A minibinder against a Planctomycetota tetratricopeptide repeat protein

The starting design is a 77-residue minibinder that lays its first and third helices against a tetratricopeptide repeat protein from a Planctomycetota bacterium. All structures and outcomes here come from a prediction model, and none was measured.

Target sequence: MPTIDEIQDLLRKEPGDVFLNYSLAMVQKKEGLDDEALASFDRCIELEPDYIAAWFHKGMFLAALGETEKAKAVLEAGIERARGCGDEHALGEMSEFLATLHA

Starting design: QLSEEERRRRERRRRRRDLVLSFLEDYLEENPDDEGGRRMYREYMEEFPELSESDEEAIEKVMDKMETQALAYILSN

Predicted starting complex, target first:
């Protein structure tokens, strides 16, 4: 499994690469580095606001951390981004997950 | 020069490909019977074209989406 150090080495060469920041966020999340993962998701959104996966996974992660109101807000914003760029699949996935948080 | 931007783009794509393959191959080594992972690996290997194809931007968007989904699958299981 690629390590955080390996991904960070790649990021030194391409610091504005959204996929590398997304990869970093996902590995940090899996390894329990909660604050770092959230920051890495935020960098994805900052670099590319229409990178829908970053909105979705940040929202799901916040929900898993018990930050339900923050999760709802992030998912709602991601849904608006997905609608704006015509990503019907991502819109559907986020809407379905958001519905589970309202229950 | 004209090809410098293309060289950086190819280098970036190659590094991303190597990273994604490292994720997929390590996952499948630990989960050899995972049909979702095997299908994703096969599709990624079959859908990774040479960057000389027409409509290059559309192809990159498809590849970016596949790569994002692959990491979500691997790192959520």
């Amino acid at each position: 499994m690629p390590t955080i150090d390996e991904i960070q080495d790649l990021l030194r060469k391409e610091p504005g690469d959204v996929f590398l920041n997304y990869s970093l966020a996902m590995v940090q999340k899996k390894e329990g580095l909660d604050d770092e993962a959230l920051a890495s998701f935020d960098r994805c959104i900052e670099l590319e606001p229409d990178y829908i996966a970053a909105w979705f996974h940040k929202g799901m992660f916040l929900a898993a951390l018990g930050e339900t109101e923050k999760a709802k807000a992030v998912l709602e914003a991601g849904i608006e981004r997905a609608r704006g760029c015509g990503d019907e699949h991502a819109l559907g996935e986020m809407s379905e997950f958001l519905a589970t948080l309202h229950a | 020069q004209l090809s410098e931007e293309e060289r950086r783009r190819r280098e970036r794509r190659r590094r991303r490909r190597d990273l994604v393959l490292s994720f997929l191959e390590d996952y499948l080594e630990e989960n050899p019977d995972d049909e979702g992972g095997r299908r994703m690996y096969r599709e990624y290997m079959e859908e990774f074209p040479e960057l000389s194809e027409s409509d290059e931007e559309a192809i990159e968007k498809v590849m970016d989406k596949m790569e994002t989904q692959a990491l979500a699958y691997i790192l959520s299981n």

On binder helix 1, R15 and R16 form salt bridges with the target's E14 and D17. Further along, L19, S22 and F23 gather around the target's P2, and D26 hydrogen bonds to the backbone of its M1. From binder helix 3, E67, T68, L71 and L75 cover the target's F19, Y22, S23, M26 and Y51. Each mutant is compared with the template, the best design up to that point.

From what the model says, L19F+L75Y likely diminishes binding sharply. In the template, L19 rests on the target's P2 and L10, and L75 on its M1 and M26. The mutant has no reliable placement. Rigid aromatic rings may be too bulky where the leucines fit, though either swap could be responsible.

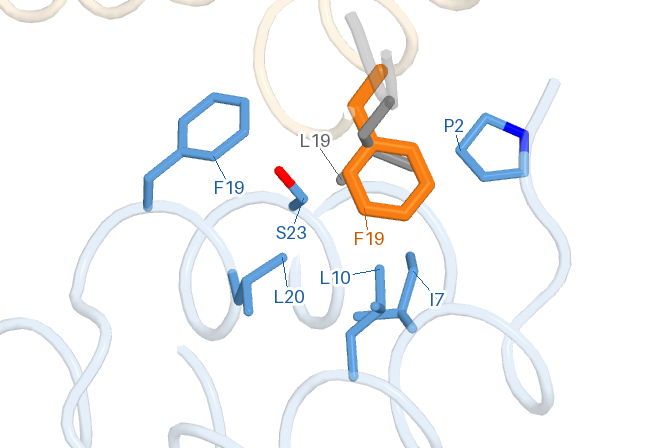
L19F beside target P2, L10 and F19, with the old side chain in gray, the new one in orange and target residues in blue. Dashes in these pictures mark polar contacts in a single prediction; the description keeps to bonds found in a majority of the models.

Computationally, the binder carrying S22A+E67S binds comparably to the template, which stays. A22 still touches the target's P2 and S67 its F19, although binder L19 loses contact with target L10. Neither the serine hydroxyl nor the glutamate charge appears essential, which fits positions that contribute through simple packing.

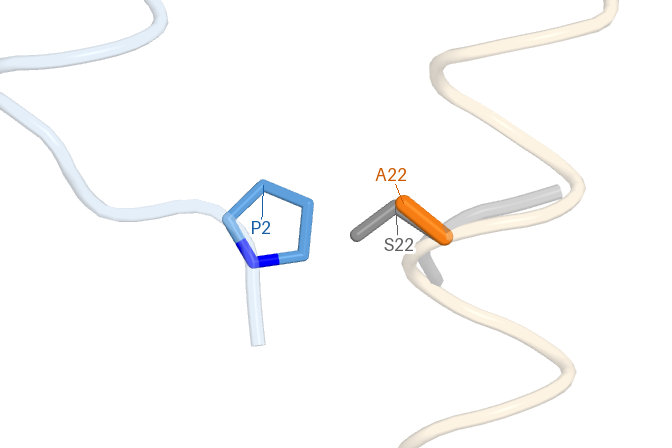
S22A next to target P2.

Binding after R8M+F23K+L71I+I74L is predicted to be far worse than the template's, with no dependable pose. Binder R8 and I74 had little contact to lose. F23, however, lay against the target's M1, P2 and V27, and L71 against its F19, Y22 and S23. A charged lysine in the nonpolar site of F23 is a plausible cause, but it is not tested alone.

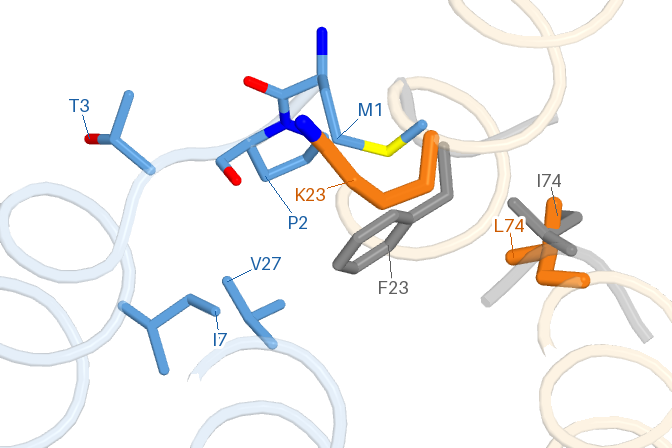
F23K and I74L, overlaid on the template's pose, near target M1, P2 and V27.

Introducing R15V+F23V lowers the predicted affinity, and the model cannot place the mutant with confidence. Valine cannot keep the salt bridge from R15 to the target's E14, and it offers much less surface than F23 did to the target's M1, P2 and V27. Its branched side chain is also a poor helix former, so several explanations remain open.

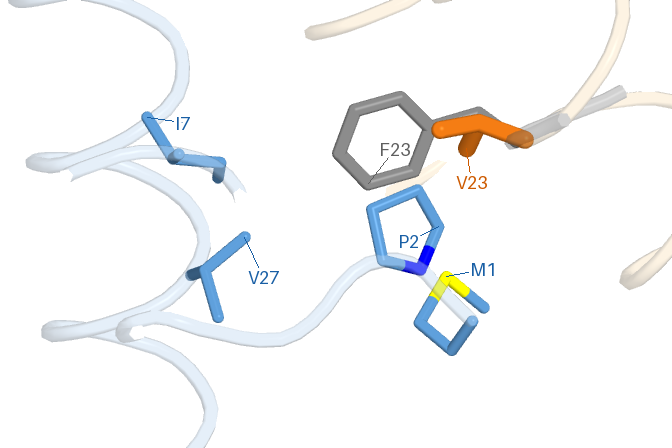
F23V, overlaid on the template's pose, with target M1, P2 and V27.

The model suggests that L19M+L75M weakens binding, again leaving the pose uncertain. Methionine keeps the nonpolar character that the leucines presented to the target's P2 and L10 and to its M1 and M26, but it is longer and more flexible. With both aromatics and methionines faring poorly, leucine's shape seems to matter at one or both positions.

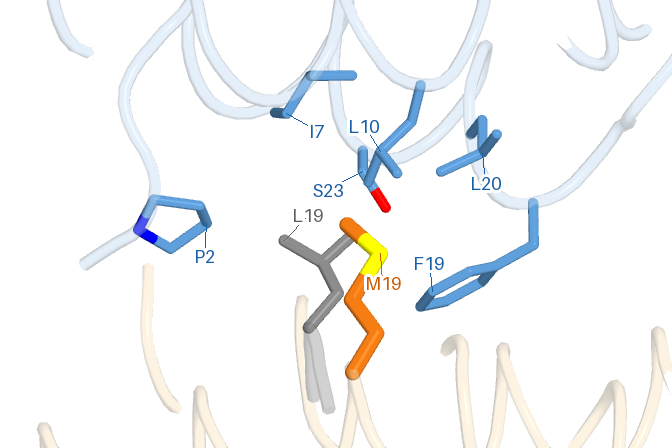
L19M among target P2, I7, L10 and L20.

With R8Q+F23L, computed binding compares very unfavorably with the template's, and no credible pose emerges. Binder R8 has no lasting contact with the target, so suspicion falls mainly on F23L. Leucine is nonpolar and comfortable in a helix, yet it may not span the target's M1, P2 and V27 as the flat ring does.

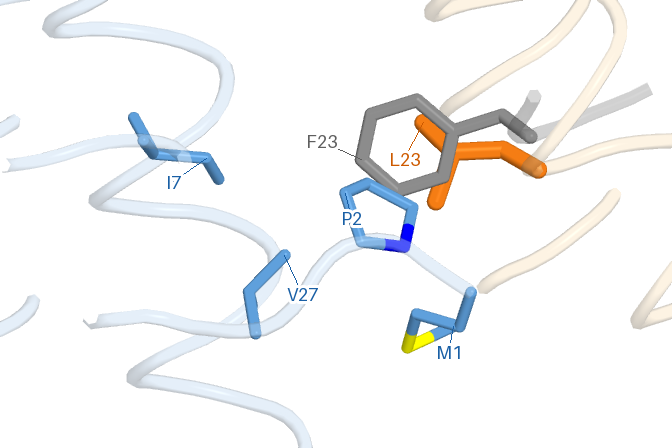
F23L facing target M1, P2 and V27.

Binding after R12L+R15M+K65N+T68I is predicted to be on par with that of the template, which is kept. L12 stays against the target's E14, while M15 trades the salt bridge there for packing on target L10 and L20. N65 loses a faint contact with target D87. I68 gives up the hydrogen bond to the target's Y51 but still rests on its Y22 and Y51, and also reaches A53. New nonpolar contacts may offset the lost polar ones.

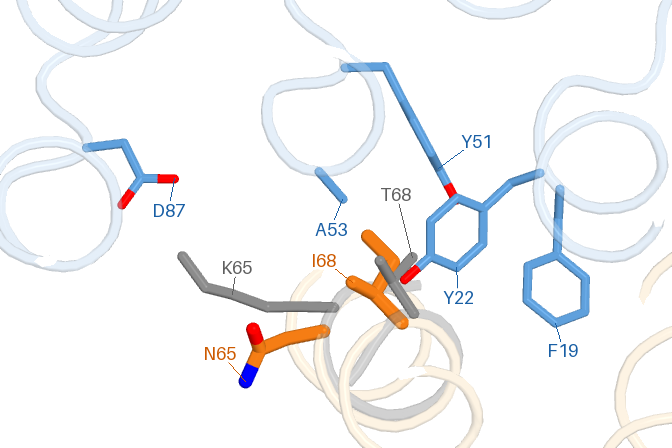
T68I and K65N with target Y22, Y51, A53 and D87.

Introducing L71V+A72G raises the predicted affinity, and this mutant becomes the template. V71 keeps the target's F19 and Y22 and touches M26 in place of S23. G72, like the alanine before it, only grazes the target's Y22, M26 and H57. Elsewhere, binder R15 gains contact with target K13, F23 with target S23, and L75 forms a backbone hydrogen bond to target K29. Smaller side chains may let helix 3 settle closer, although neither swap can be credited alone.

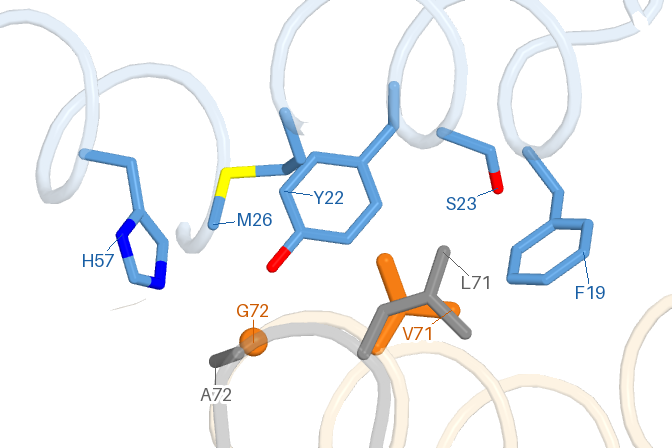
L71V and A72G opposite target F19, Y22, M26 and H57.

According to the model, R16M+S22D+F23M+T68L likely weakens binding greatly, and the mutant finds no convincing position. The swaps remove the salt bridge from R16 to the target's D17, put a charge beside its P2, take the ring away from its M1 and V27, and drop the hydroxyl that bonded to its Y51. The damage cannot be assigned to any one of them.

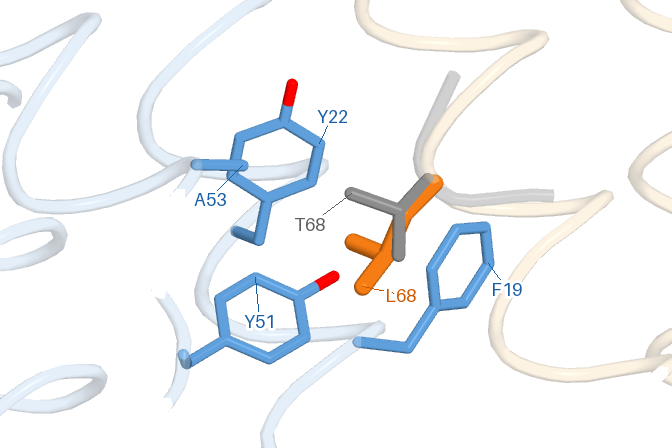
T68L, overlaid on the template's pose, beside target Y22, Y51 and A53.

Computationally, the binder carrying G37A+S54T binds better than the template and replaces it. Position 37 is in binder helix 2 and position 54 in a loop, and neither holds a contact with the target before or after. Alanine favors a helix more than glycine does and might steady the fold, but the contacts do not explain the gain.

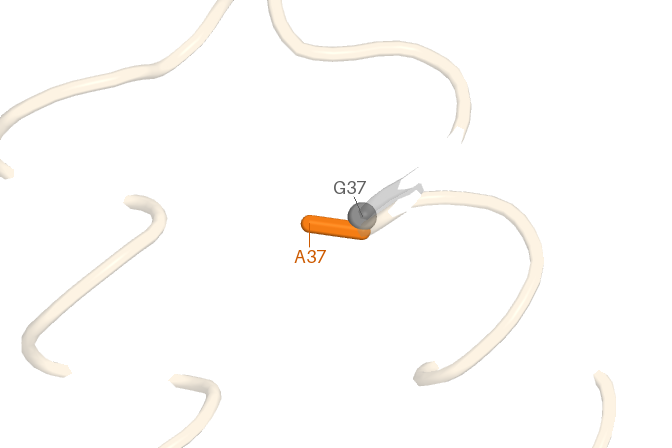
G37A, with no target residue close enough to draw.

Binding after R16Y+V71Y is expected to be far worse than the template's, and the pose is unresolved. R16 had paired with the target's D17 and leaned on its F19. V71 sat among the target's F19, Y22, S23 and M26. A tyrosine could well crowd a site that accepts valine or leucine, though the lost salt bridge may also contribute.

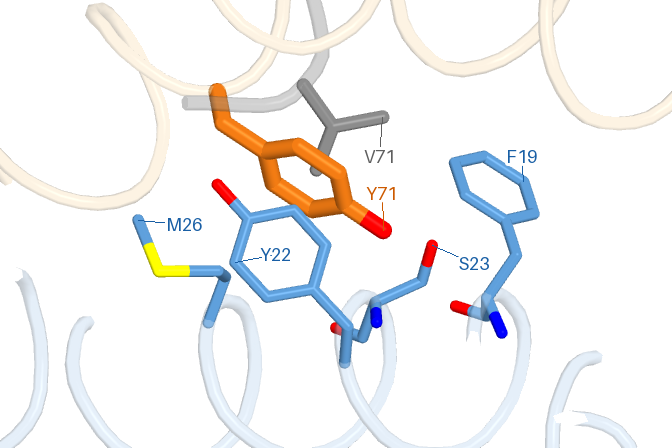
V71Y, overlaid on the template's pose, among target F19, Y22, S23 and M26.

Introducing E56D+N77Q improves the predicted affinity, so both swaps are carried forward. Binder position 56 lies in a loop away from the target. At the binder's C terminus, N77 had a backbone hydrogen bond to the target's K30, which Q77 only brushes. Nothing in these contacts accounts for the improvement.

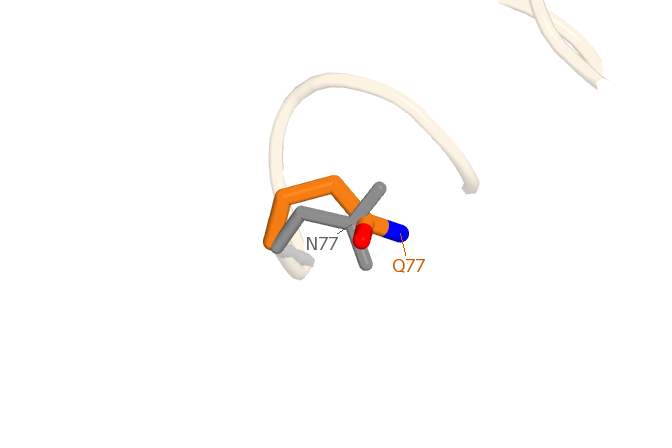
N77Q, with no target residue near enough to show.

From what the model says, R16Y+A70I likely diminishes binding severely, leaving no trustworthy pose. The charge that paired with the target's D17 is removed again. A70 has no regular target contact, but a bulky, branched isoleucine there could disturb helix 3 next to V71. The result does not distinguish between these causes.

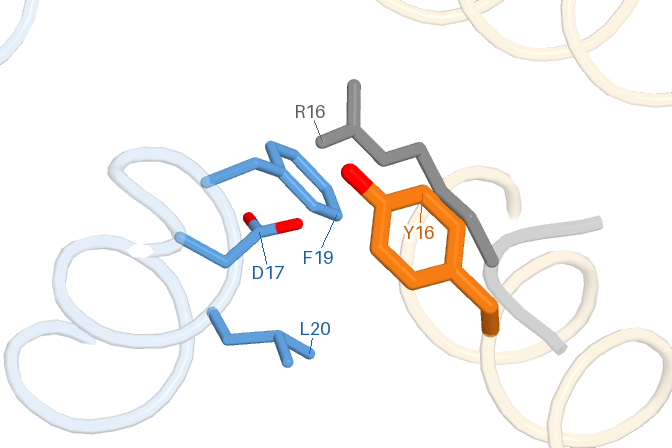
R16Y near target D17, F19 and L20.

With R16Y+M45I+I59L+E67A, computed binding compares favorably with the template's, and the mutant takes its place. Y16 replaces the salt bridge with a hydrogen bond to the target's D17 and packs against its D17 and F19. A67 keeps the contact with target F19, while I45 and L59 lie outside the interface. Binder K65 gains a salt bridge to target D87, whereas R8 and R12 lose contact with target E14, and L19 with target L10. Tyrosine is therefore workable at 16. Its earlier setbacks may have come from V71Y and A70I, or it may depend on its new companions.

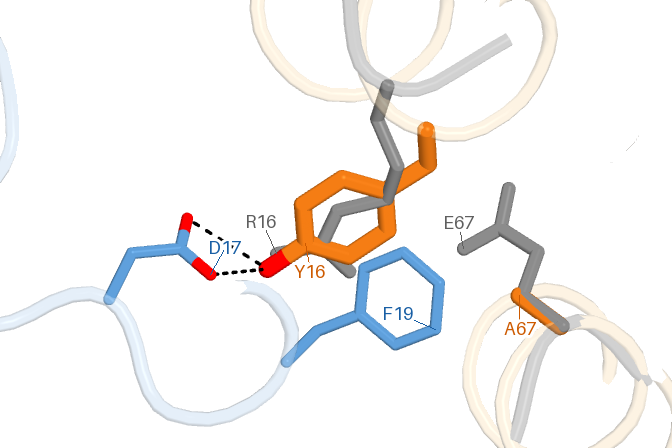
R16Y and E67A beside target D17 and F19.

Binding after L19Y+F23W+K65Q+G72K is predicted to fall far below the template's, without a settled pose. Larger rings replace L19 and F23 around the target's P2, and glutamine cannot keep the salt bridge to its D87. A long, charged lysine also appears where G72 skimmed the target's Y22, M26 and H57. Crowding is a reasonable guess, but its source is not isolated.

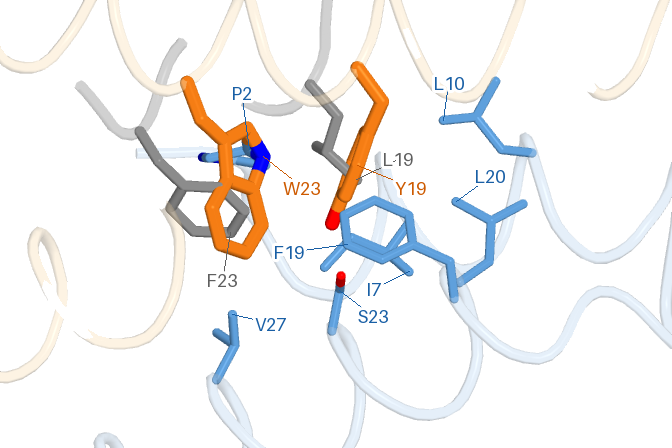
F23W and L19Y around target P2, L10 and V27.

Introducing E47L+E60D lowers the predicted affinity. These positions, in binder helices 2 and 3, have no sustained target contact in either form. The mutant keeps a pose, but binder K65 loses its salt bridge to target D87 while R15 gains one to target E14. An indirect shift in the helices is possible, though the contacts give no clear cause.

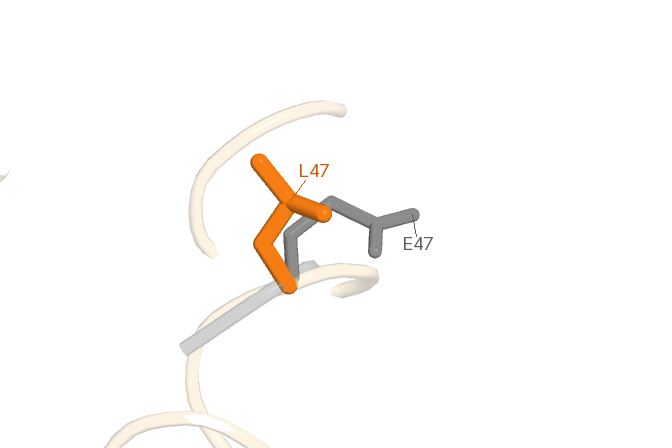
E47L, with no target residue within drawing range.

The model indicates that E4P+R10K likely has little effect on binding, so the template stays. Both positions lie early in binder helix 1, clear of the target before and after. Proline is often tolerated in the first turn of a helix, and lysine preserves the arginine's charge.

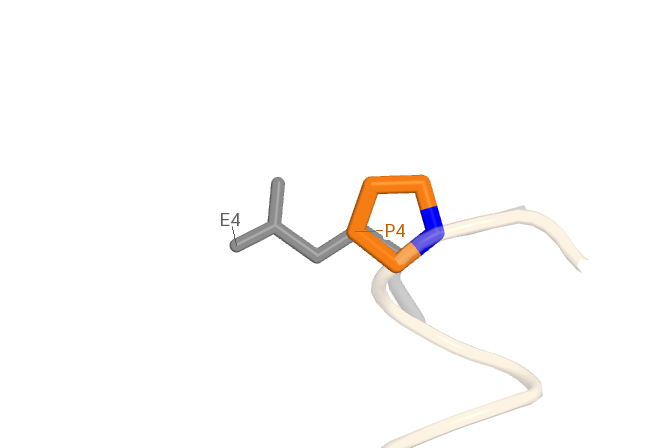
E4P, with no target residue nearby to draw.

Computationally, the binder carrying L19V+F23L+A67V+T68I binds far less well than the template and cannot be placed reliably. L19 and F23 both shrink where they met the target's P2, A67 grows beside its F19, and T68 loses the hydroxyl that bonded to its Y51. T68I was tolerated in an earlier mutant while F23L accompanied a large drop, making F23L the stronger suspect of those two.

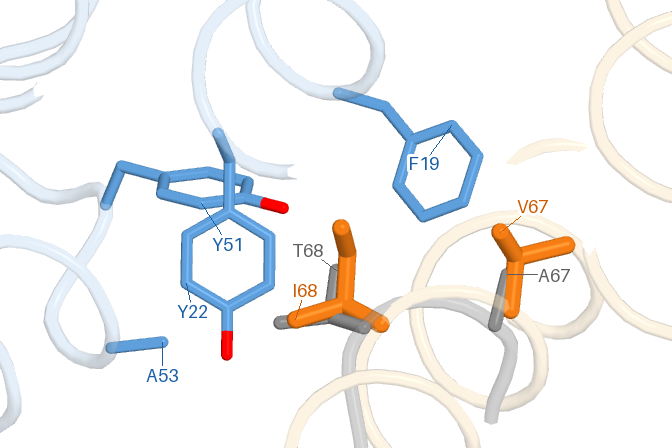
T68I and A67V, overlaid on the template's pose, with target F19, Y22 and Y51.

The best design overall carries R16Y+G37A+M45I+S54T+E56D+I59L+E67A+L71V+A72G+N77Q. It is predicted to bind far better than the starting design, and the model is confident in its interface.

Final design: QLSEEERRRRERRRRYRDLVLSFLEDYLEENPDDEGARRMYREYIEEFPELSETDDEALEKVMDKMATQAVGYILSQ

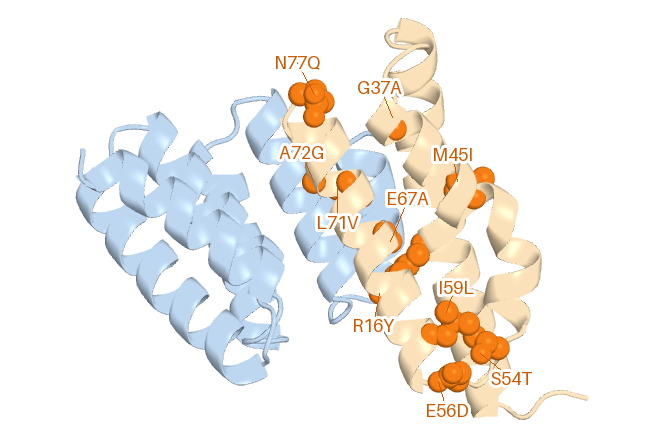
The final complex, with the target in pale blue, the binder in pale orange and side chains that differ from the start as orange spheres.

For this target, the predictions favor close nonpolar packing around its M1, P2 and V27 and across its F19, Y22 and M26. On binder helix 1, they favor phenylalanine at 23 and leucine at 19. Every mutant that changed either fared worse, although always with other swaps present. Position 22 accepts serine or alanine, and D26 supplies a hydrogen bond to the backbone of the target's M1.

On binder helix 3, the predictions favor small side chains at 67 and 72, with valine at 71 and leucine at 75. The best design has A67 against the target's F19, and V71 paired with G72 over its Y22 and M26. T68 packs on the target's Y22 and hydrogen bonds to its Y51, though isoleucine can serve there in some combinations.

The polar edge looks more adaptable. In the best design, R15 and Y16 engage the target's D17, and K65 pairs with its D87. Positions away from the interface also move the predictions in both directions. The swaps to avoid, on this evidence, are any replacement of F23, aromatics at 19, 71 or 75, and added bulk at 70 or 72.